Scientist: An isoleucine juts from a loop at this site on the target, a DUF1076 domain-containing protein from Enterobacteriaceae. The binder is a nanobody, numbered sequentially along its chain.

Target: MADSVENQLNGGNSFLDVFSTYMGQVISEFMHSNDNRIELLQRRLHSCSFLVNIEEMSYIDEALQCPITLAIPQRGVFLRNAEGSRVCSLYDEMALSRIINDGMHHPLSREPITLSMLVAREQCEFDCSIGHFTVRSDCYSV

Starting binder: QVQLVESGGGLVQAGGSLRLSCAASGSISSFDSEGWYRQAPGKQRELVAAIFSNHYTFYADSVKGRFTLSRDNAKNTVYLQMNSLKPEDTAVYYCNVRTDSIYWGQGTQVTVSS

In silico complex, binder last:
Amino acid sequence: MADSVENQLNGGNSFLDVFSTYMGQVISEFMHSNDNRIELLQRRLHSCSFLVNIEEMSYIDEALQCPITLAIPQRGVFLRNAEGSRVCSLYDEMALSRIINDGMHHPLSREPITLSMLVAREQCEFDCSIGHFTVRSDCYSV
Amino acid sequence: QVQLVESGGGLVQAGGSLRLSCAASGSISSFDSEGWYRQAPGKQRELVAAIFSNHYTFYADSVKGRFTLSRDNAKNTVYLQMNSLKPEDTAVYYCNVRTDSIYWGQGTQVTVSS
Repeated sequence: MADSVENQLNGGNSFLDVFSTYMGQVISEFMHSNDNRIELLQRRLHSCSFLVNIEEMSYIDEALQCPITLAIPQRGVFLRNAEGSRVCSLYDEMALSRIINDGMHHPLSREPITLSMLVAREQCEFDCSIGHFTVRSDCYSV
Repeated sequence: QVQLVESGGGLVQAGGSLRLSCAASGSISSFDSEGWYRQAPGKQRELVAAIFSNHYTFYADSVKGRFTLSRDNAKNTVYLQMNSLKPEDTAVYYCNVRTDSIYWGQGTQVTVSS
């Protein structure tokens, strides 16, 4: 069995050579997968971002503060507070982009940031009864 | 309730260093973030550096590589080591802790002369 494996890896390869090649491939696959995830998240972030209307938003300014910067963003994006949460918060686009690039987990839920957490502006509305932005329940896209 | 007391601000020449301290009193069993914000005259308050509960430290681009955020858990104190200070770093620096609520210190003035 062991001799058969060495013979199939012809070229003078030892078990250590095959193992080293395999581990190199596993590491490469991991790095490429992570880069693709970050790129997809960045595209979603950009597509969901919008200019914050300060005139309209001065009325509810505590709800408009980015959880990272604690300031009202010039360009913002809605992020669900946790995976599957209807409640969302307004983030500064650049600060959130930086967090995604650095592979940081969600600032509030501490879980990995996912595509479904990034929500389009038109899918979120302010719910006065709870004092938070929420995702509309009948939206056909996330 | 949580109370935050900042110290370590002052006047320093460009290229110099300061270390800010933020001592927290009260019961903090867990936190979402803690860190430092600053506000220069006529400007909006901006994030300087914060550490999150996942141990990630976020630095503003303008301070990355010059400022270091650290924590002493035994003293319940957060530090901001500020090196290679520039006149543009002149501001009131505020300590912040976020749990289920947001807590601010009173602020400490940092002035960097050219």

How do they meet?

Colleague: That isoleucine, I68, lies against binder L47 and F52. Binder Y56 and F58 rest on a target helix, while binder D32 pairs with target R110. All structures and outcomes here are computed, with no experiment behind them.

Scientist: Take the best design so far as the reference. How is binding affected by F52→I/N54→G/R98→L?

Colleague: Very negatively, in the prediction. Binder F52 covered target I68 and P107, N54 grazed the surface, and binder R98 hydrogen-bonded to target P67's backbone. No reliable pose emerges, so the cause stays open.

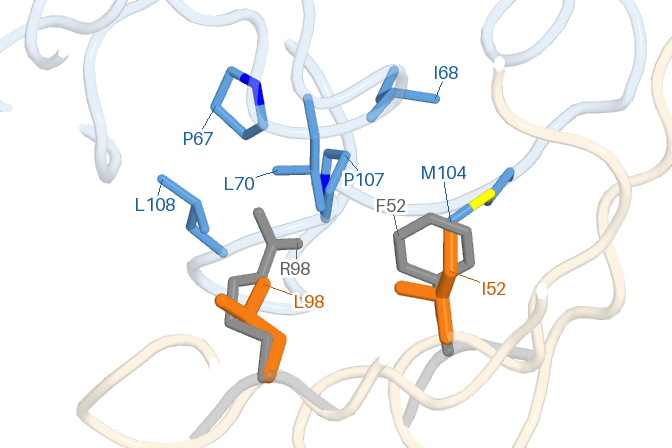
R98→L and F52→I on the earlier pose near target P67, I68 and P107, with old side chains gray, new ones orange and target residues blue. In every panel, a dashed line is a polar contact in that particular model; the description keeps to bonds found in a majority of the models.

Scientist: Does F31→V/S33→I strengthen or weaken the complex?

Colleague: It is predicted to strengthen it, and becomes the reference. V31 gives up a backbone hydrogen bond to target R110, while I33 brushes target P67 and P107, where serine had no steady contact. A nonpolar side chain may suit those prolines, though neither replacement is isolated.

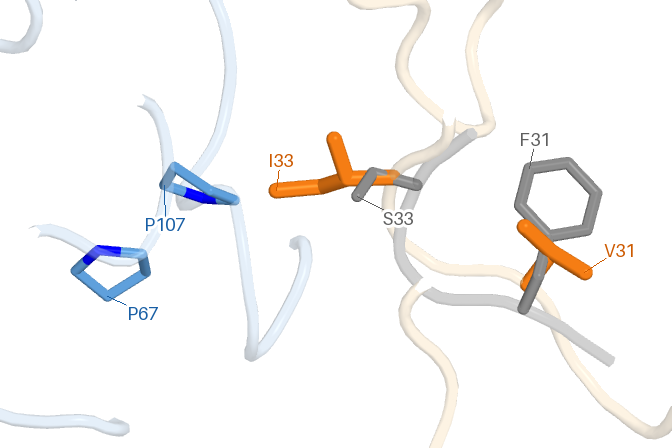
S33→I and F31→V, with target P67 and P107.

Scientist: If the reference acquires Y56→L/F58→Q, which way does binding move?

Colleague: Sharply downward, the prediction says, with no dependable pose. Leucine cannot reproduce Y56's hydrogen bond to target D102, and glutamine is probably a poor substitute for F58's ring against target A95 and R98.

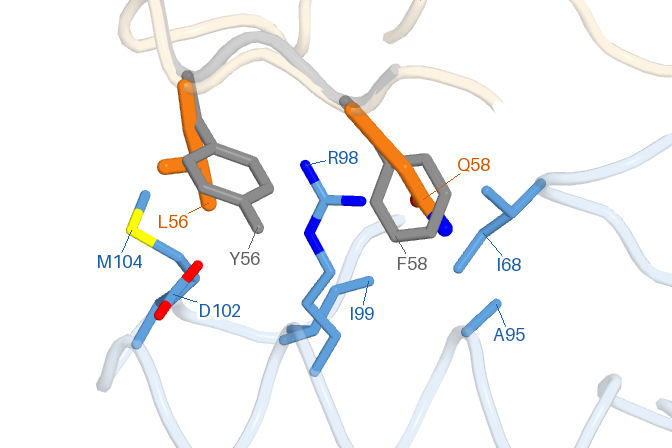
F58→Q and Y56→L on the earlier pose, near target A95, R98 and D102.

Scientist: Does I33→D/R98→L reduce the binder's hold?

Colleague: Yes, the expected hold falls greatly, and placement becomes uncertain. Both old side chains touched target P67. Aspartate may pay a price for bringing charge near prolines, while leucine lacks arginine's reach.

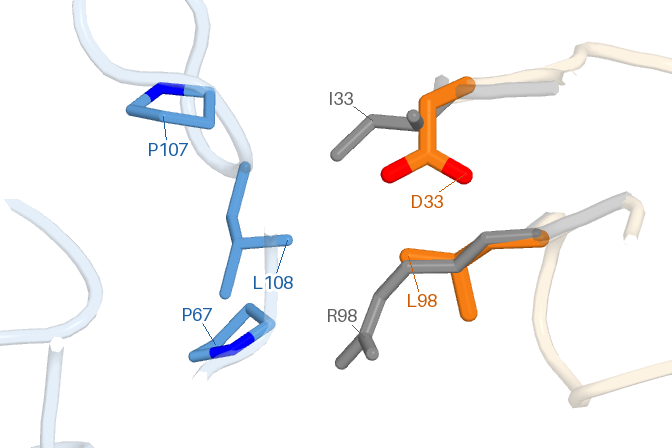
R98→L and I33→D on the earlier pose, near target P67, P107 and L108.

Scientist: Does S30→G/S53→T/F58→T make it stick better?

Colleague: No, modelled binding is far worse, without a trustworthy pose. The serines only skimmed target R110, so I suspect the loss of F58's packing against target A95 and R98.

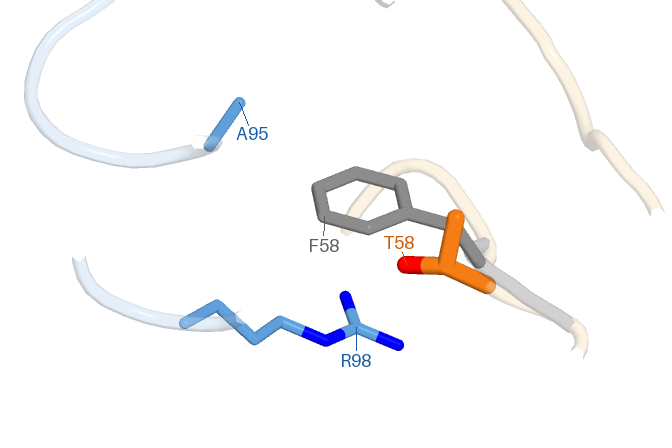
F58→T on the earlier pose, beside target A95 and R98.

Scientist: Where does S53→A/H55→S/I102→R land relative to the reference?

Colleague: Far above it in predicted binding, so all three carry forward. I102 hardly reached target L70; arginine lies against it and hydrogen-bonds to target Q65, plausibly using both its nonpolar stem and polar tip. A53 makes fuller contact with target R110, and position 55 still has no steady partner. The credit cannot be divided.

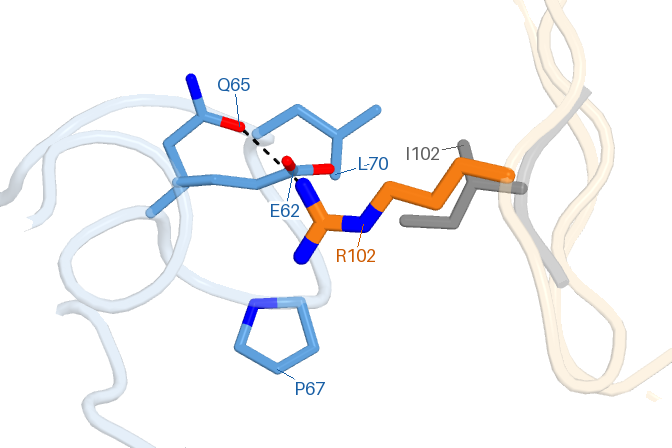
I102→R among target E62, Q65, P67 and L70.

Scientist: What does S30→G/Y56→W/R98→N do to binding?

Colleague: It is predicted to harm it badly. In the reference, S30 and Y56 hydrogen-bond to target R110 and D102 respectively, and binder R98 leans on target L108. Removing both hydroxyls and shortening the arginine could disrupt all three, but no clear pose confirms that.

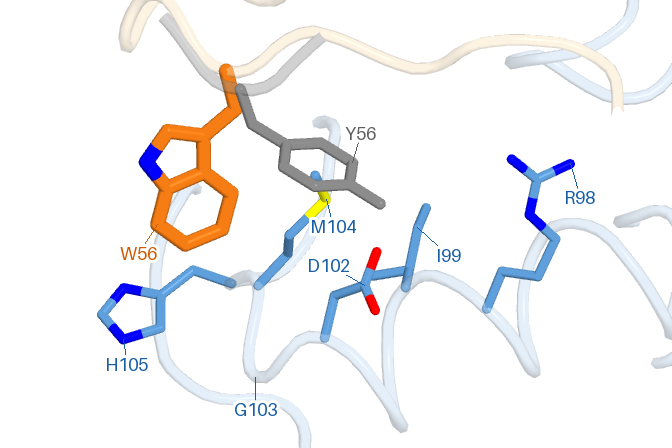
Y56→W near target I99, D102, M104 and H105.

Scientist: Is the complex stronger or weaker with F58→W/R98→M?

Colleague: Much weaker, as modelled, and its arrangement is unresolved. F58 fits among target I68, A95, R98 and I99, where tryptophan may be too bulky. Methionine also removes the charge from the binder arginine beside target L108.

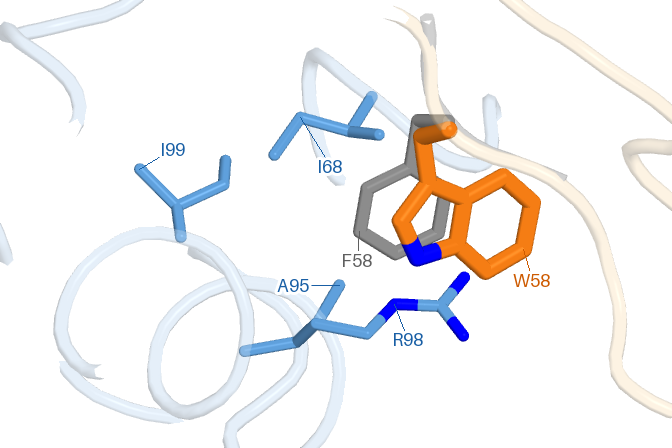
F58→W on the earlier pose, among target I68, A95, R98 and I99.

Scientist: Which direction would N54→S/F58→D take binding?

Colleague: Steeply down, by prediction, leaving no credible pose. N54 only grazed target M104. The likelier problem is aspartate in F58's largely nonpolar niche, despite the positive target R98 nearby.

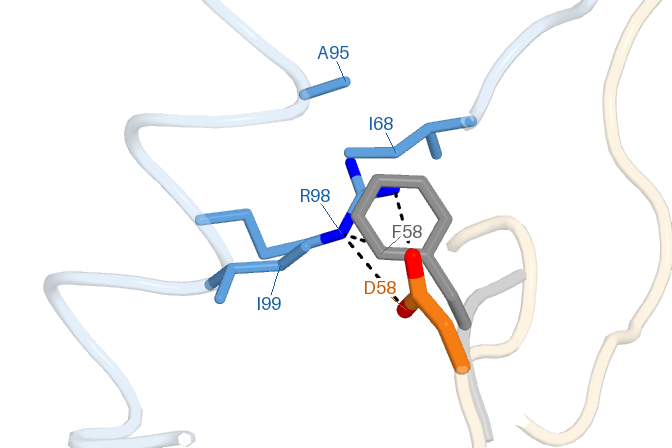
F58→D with target I68, A95, R98 and I99.

Scientist: Does D32→S/T99→S loosen the hold?

Colleague: No, the computed hold becomes firmer, making this the reference. Position 32 trades its salt bridge with target R110 for contact with L108, while binder position 99 has no steady contact either way. Binder I33 settles against target P107, and F52 against H105 and H106. That packing may outweigh several lost R110 contacts.

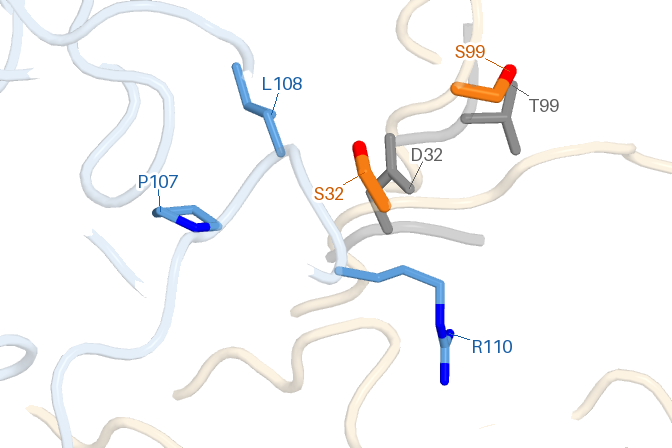
D32→S and T99→S, with target P107, L108 and R110.

Scientist: Does Y56→R/R98→F improve binding?

Colleague: No, predicted binding is much worse, and the pose shifts. R56 touches target D102 but loses tyrosine's hydrogen bond, despite their opposite charges. F98 meets target P107 and L108, yet binder S32 and I33 lose packing there, perhaps displaced.

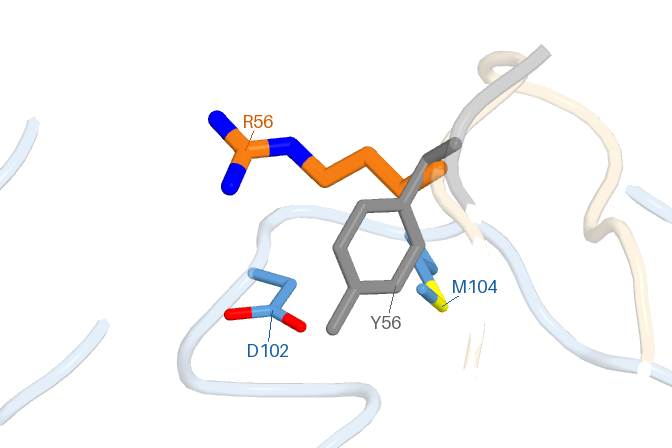
Y56→R near target D102 and M104, with the old binder laid onto the new pose.

Scientist: Where does F58→L/Y59→K/R102→K rank?

Colleague: Far below the reference, computationally. Of F58's four target partners, leucine keeps only R98. K59 retains the backbone hydrogen bond to that arginine, and K102 exchanges target Q65 and L70 for a salt bridge with E62. The new ion pair apparently cannot offset the losses.

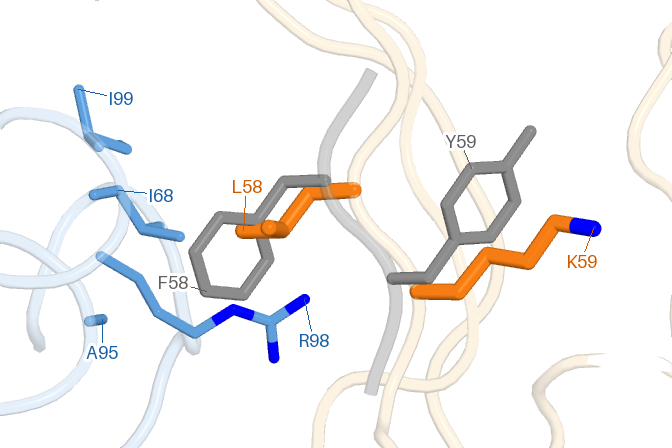
F58→L and Y59→K near target I68, A95, R98 and I99.

Scientist: How does binding respond to F52→W/F58→G/R102→Y?

Colleague: Very poorly in the prediction, with no settled pose. Glycine strips a ring from the target helix, tryptophan may crowd target H105 through P107, and tyrosine replaces the arginine bonded to target Q65. Any could contribute.

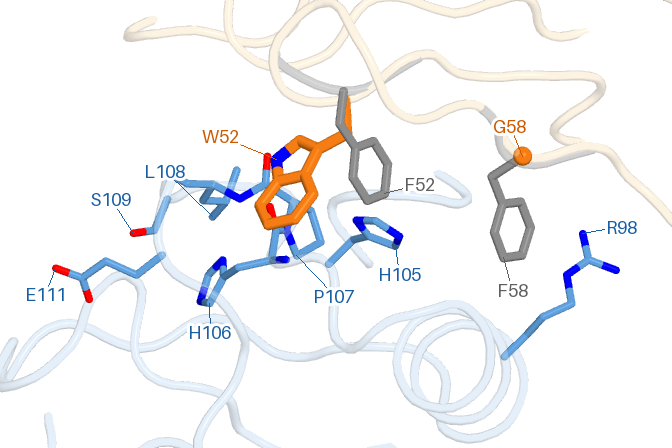
F52→W and F58→G on the earlier pose, near target R98, H105, H106 and P107.

Scientist: Does S30→G/F58→L strengthen or weaken the complex?

Colleague: It weakens the modelled complex greatly. Position 30 goes from no steady contact to skimming target R110, while L58 again loses target I68, A95 and I99. Being nonpolar seems insufficient without the broad ring, though glycine's flexibility could also matter.

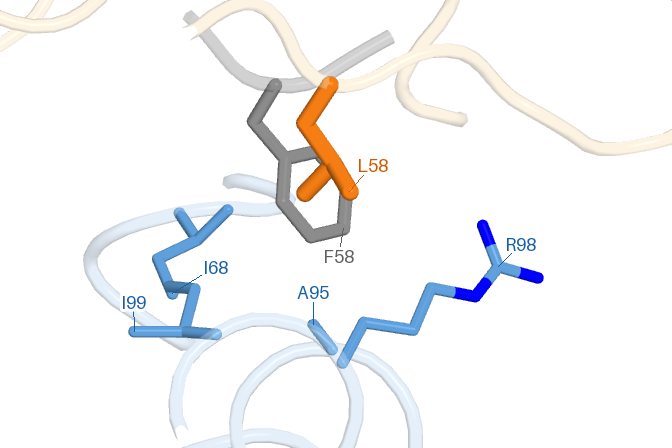
F58→L beside target I68, A95, R98 and I99.

Scientist: Suppose the reference takes F52→K/Y59→V/R102→S. Where does binding go?

Colleague: A long way down is the expectation, with no reliable placement. Lysine would put charge where F52 meets target I68, I99 and P107, and serine probably cannot reach target Q65. Y59 bonded to target R98 through its backbone, so valine's effect is unclear.

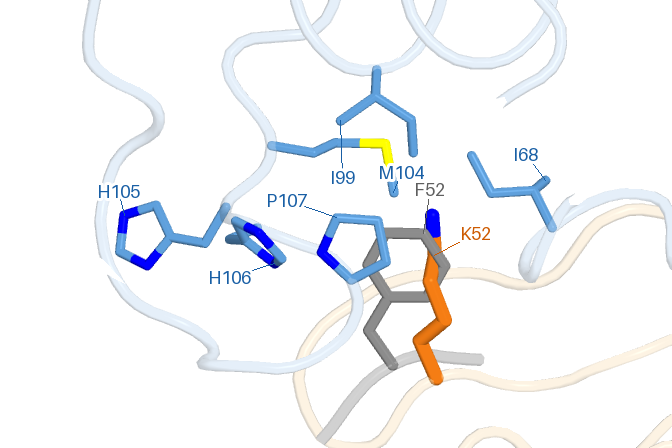
F52→K among target I68, I99, H105 and P107.

Scientist: Is the hold reduced by S32→N/R102→Y?

Colleague: Yes, the predicted hold drops sharply. Yet N32 still touches target L108, and Y102 keeps the Q65 hydrogen bond and L70 contact. Binder I33 and F52 lose some packing, but the contacts don't fully explain so large a fall.

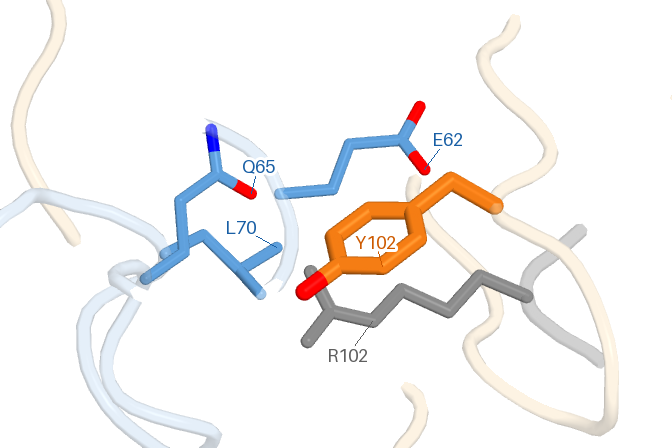
R102→Y near target E62, Q65 and L70.

Scientist: Does the binder stick better with F52→W/N96→T?

Colleague: No, computed binding is far worse, with no convincing pose. Tryptophan may overfill F52's space between target I68, I99 and the H105 loop, although threonine could also disturb N96's contact with target L70.

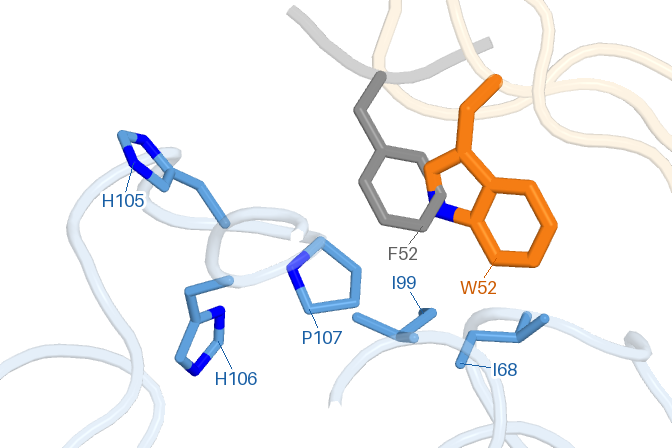
F52→W among target I68, I99, H105, H106 and P107.

Scientist: Which design is best overall?

Colleague: The one carrying F31→V/D32→S/S33→I/S53→A/H55→S/T99→S/I102→R. Its interface is confidently modelled, and its predicted binding is far better than the start's.

Final binder: QVQLVESGGGLVQAGGSLRLSCAASGSISSVSIEGWYRQAPGKQRELVAAIFANSYTFYADSVKGRFTLSRDNAKNTVYLQMNSLKPEDTAVYYCNVRSDSRYWGQGTQVTVSS

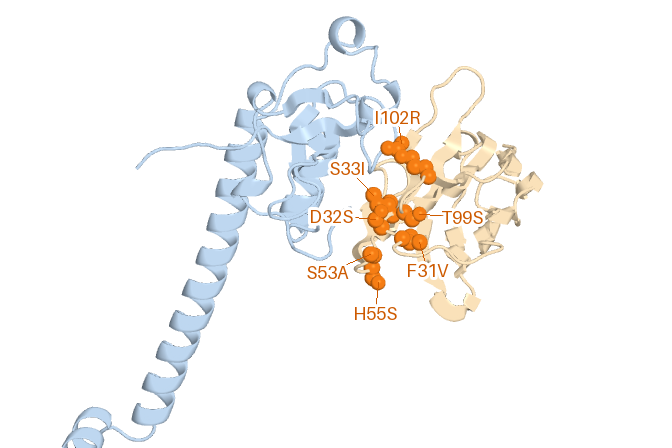
The final complex, with the target pale blue, the binder pale orange and changed side chains as orange spheres.

Scientist: So what does this target want from a binder?

Colleague: The predictions favor an aromatic core in CDR2: phenylalanines at 52 and 58 around target I68 and I99, and tyrosine at 56 bonding to target D102. In CDR1, they favor small S32 and nonpolar I33 against the target's P107 and L108 loop. In CDR3, they favor arginines at 98, against target L108, and at 102, reaching target Q65 and L70. Framework Y37 and W104 also cover L70, and binder D61 pairs with target R98, though these were never varied.

Because replacements came in groups, each preference is an inference. Still, the predictions argue against shrinking, enlarging or charging the aromatic core, replacing either CDR3 arginine, or giving up close packing for a salt bridge.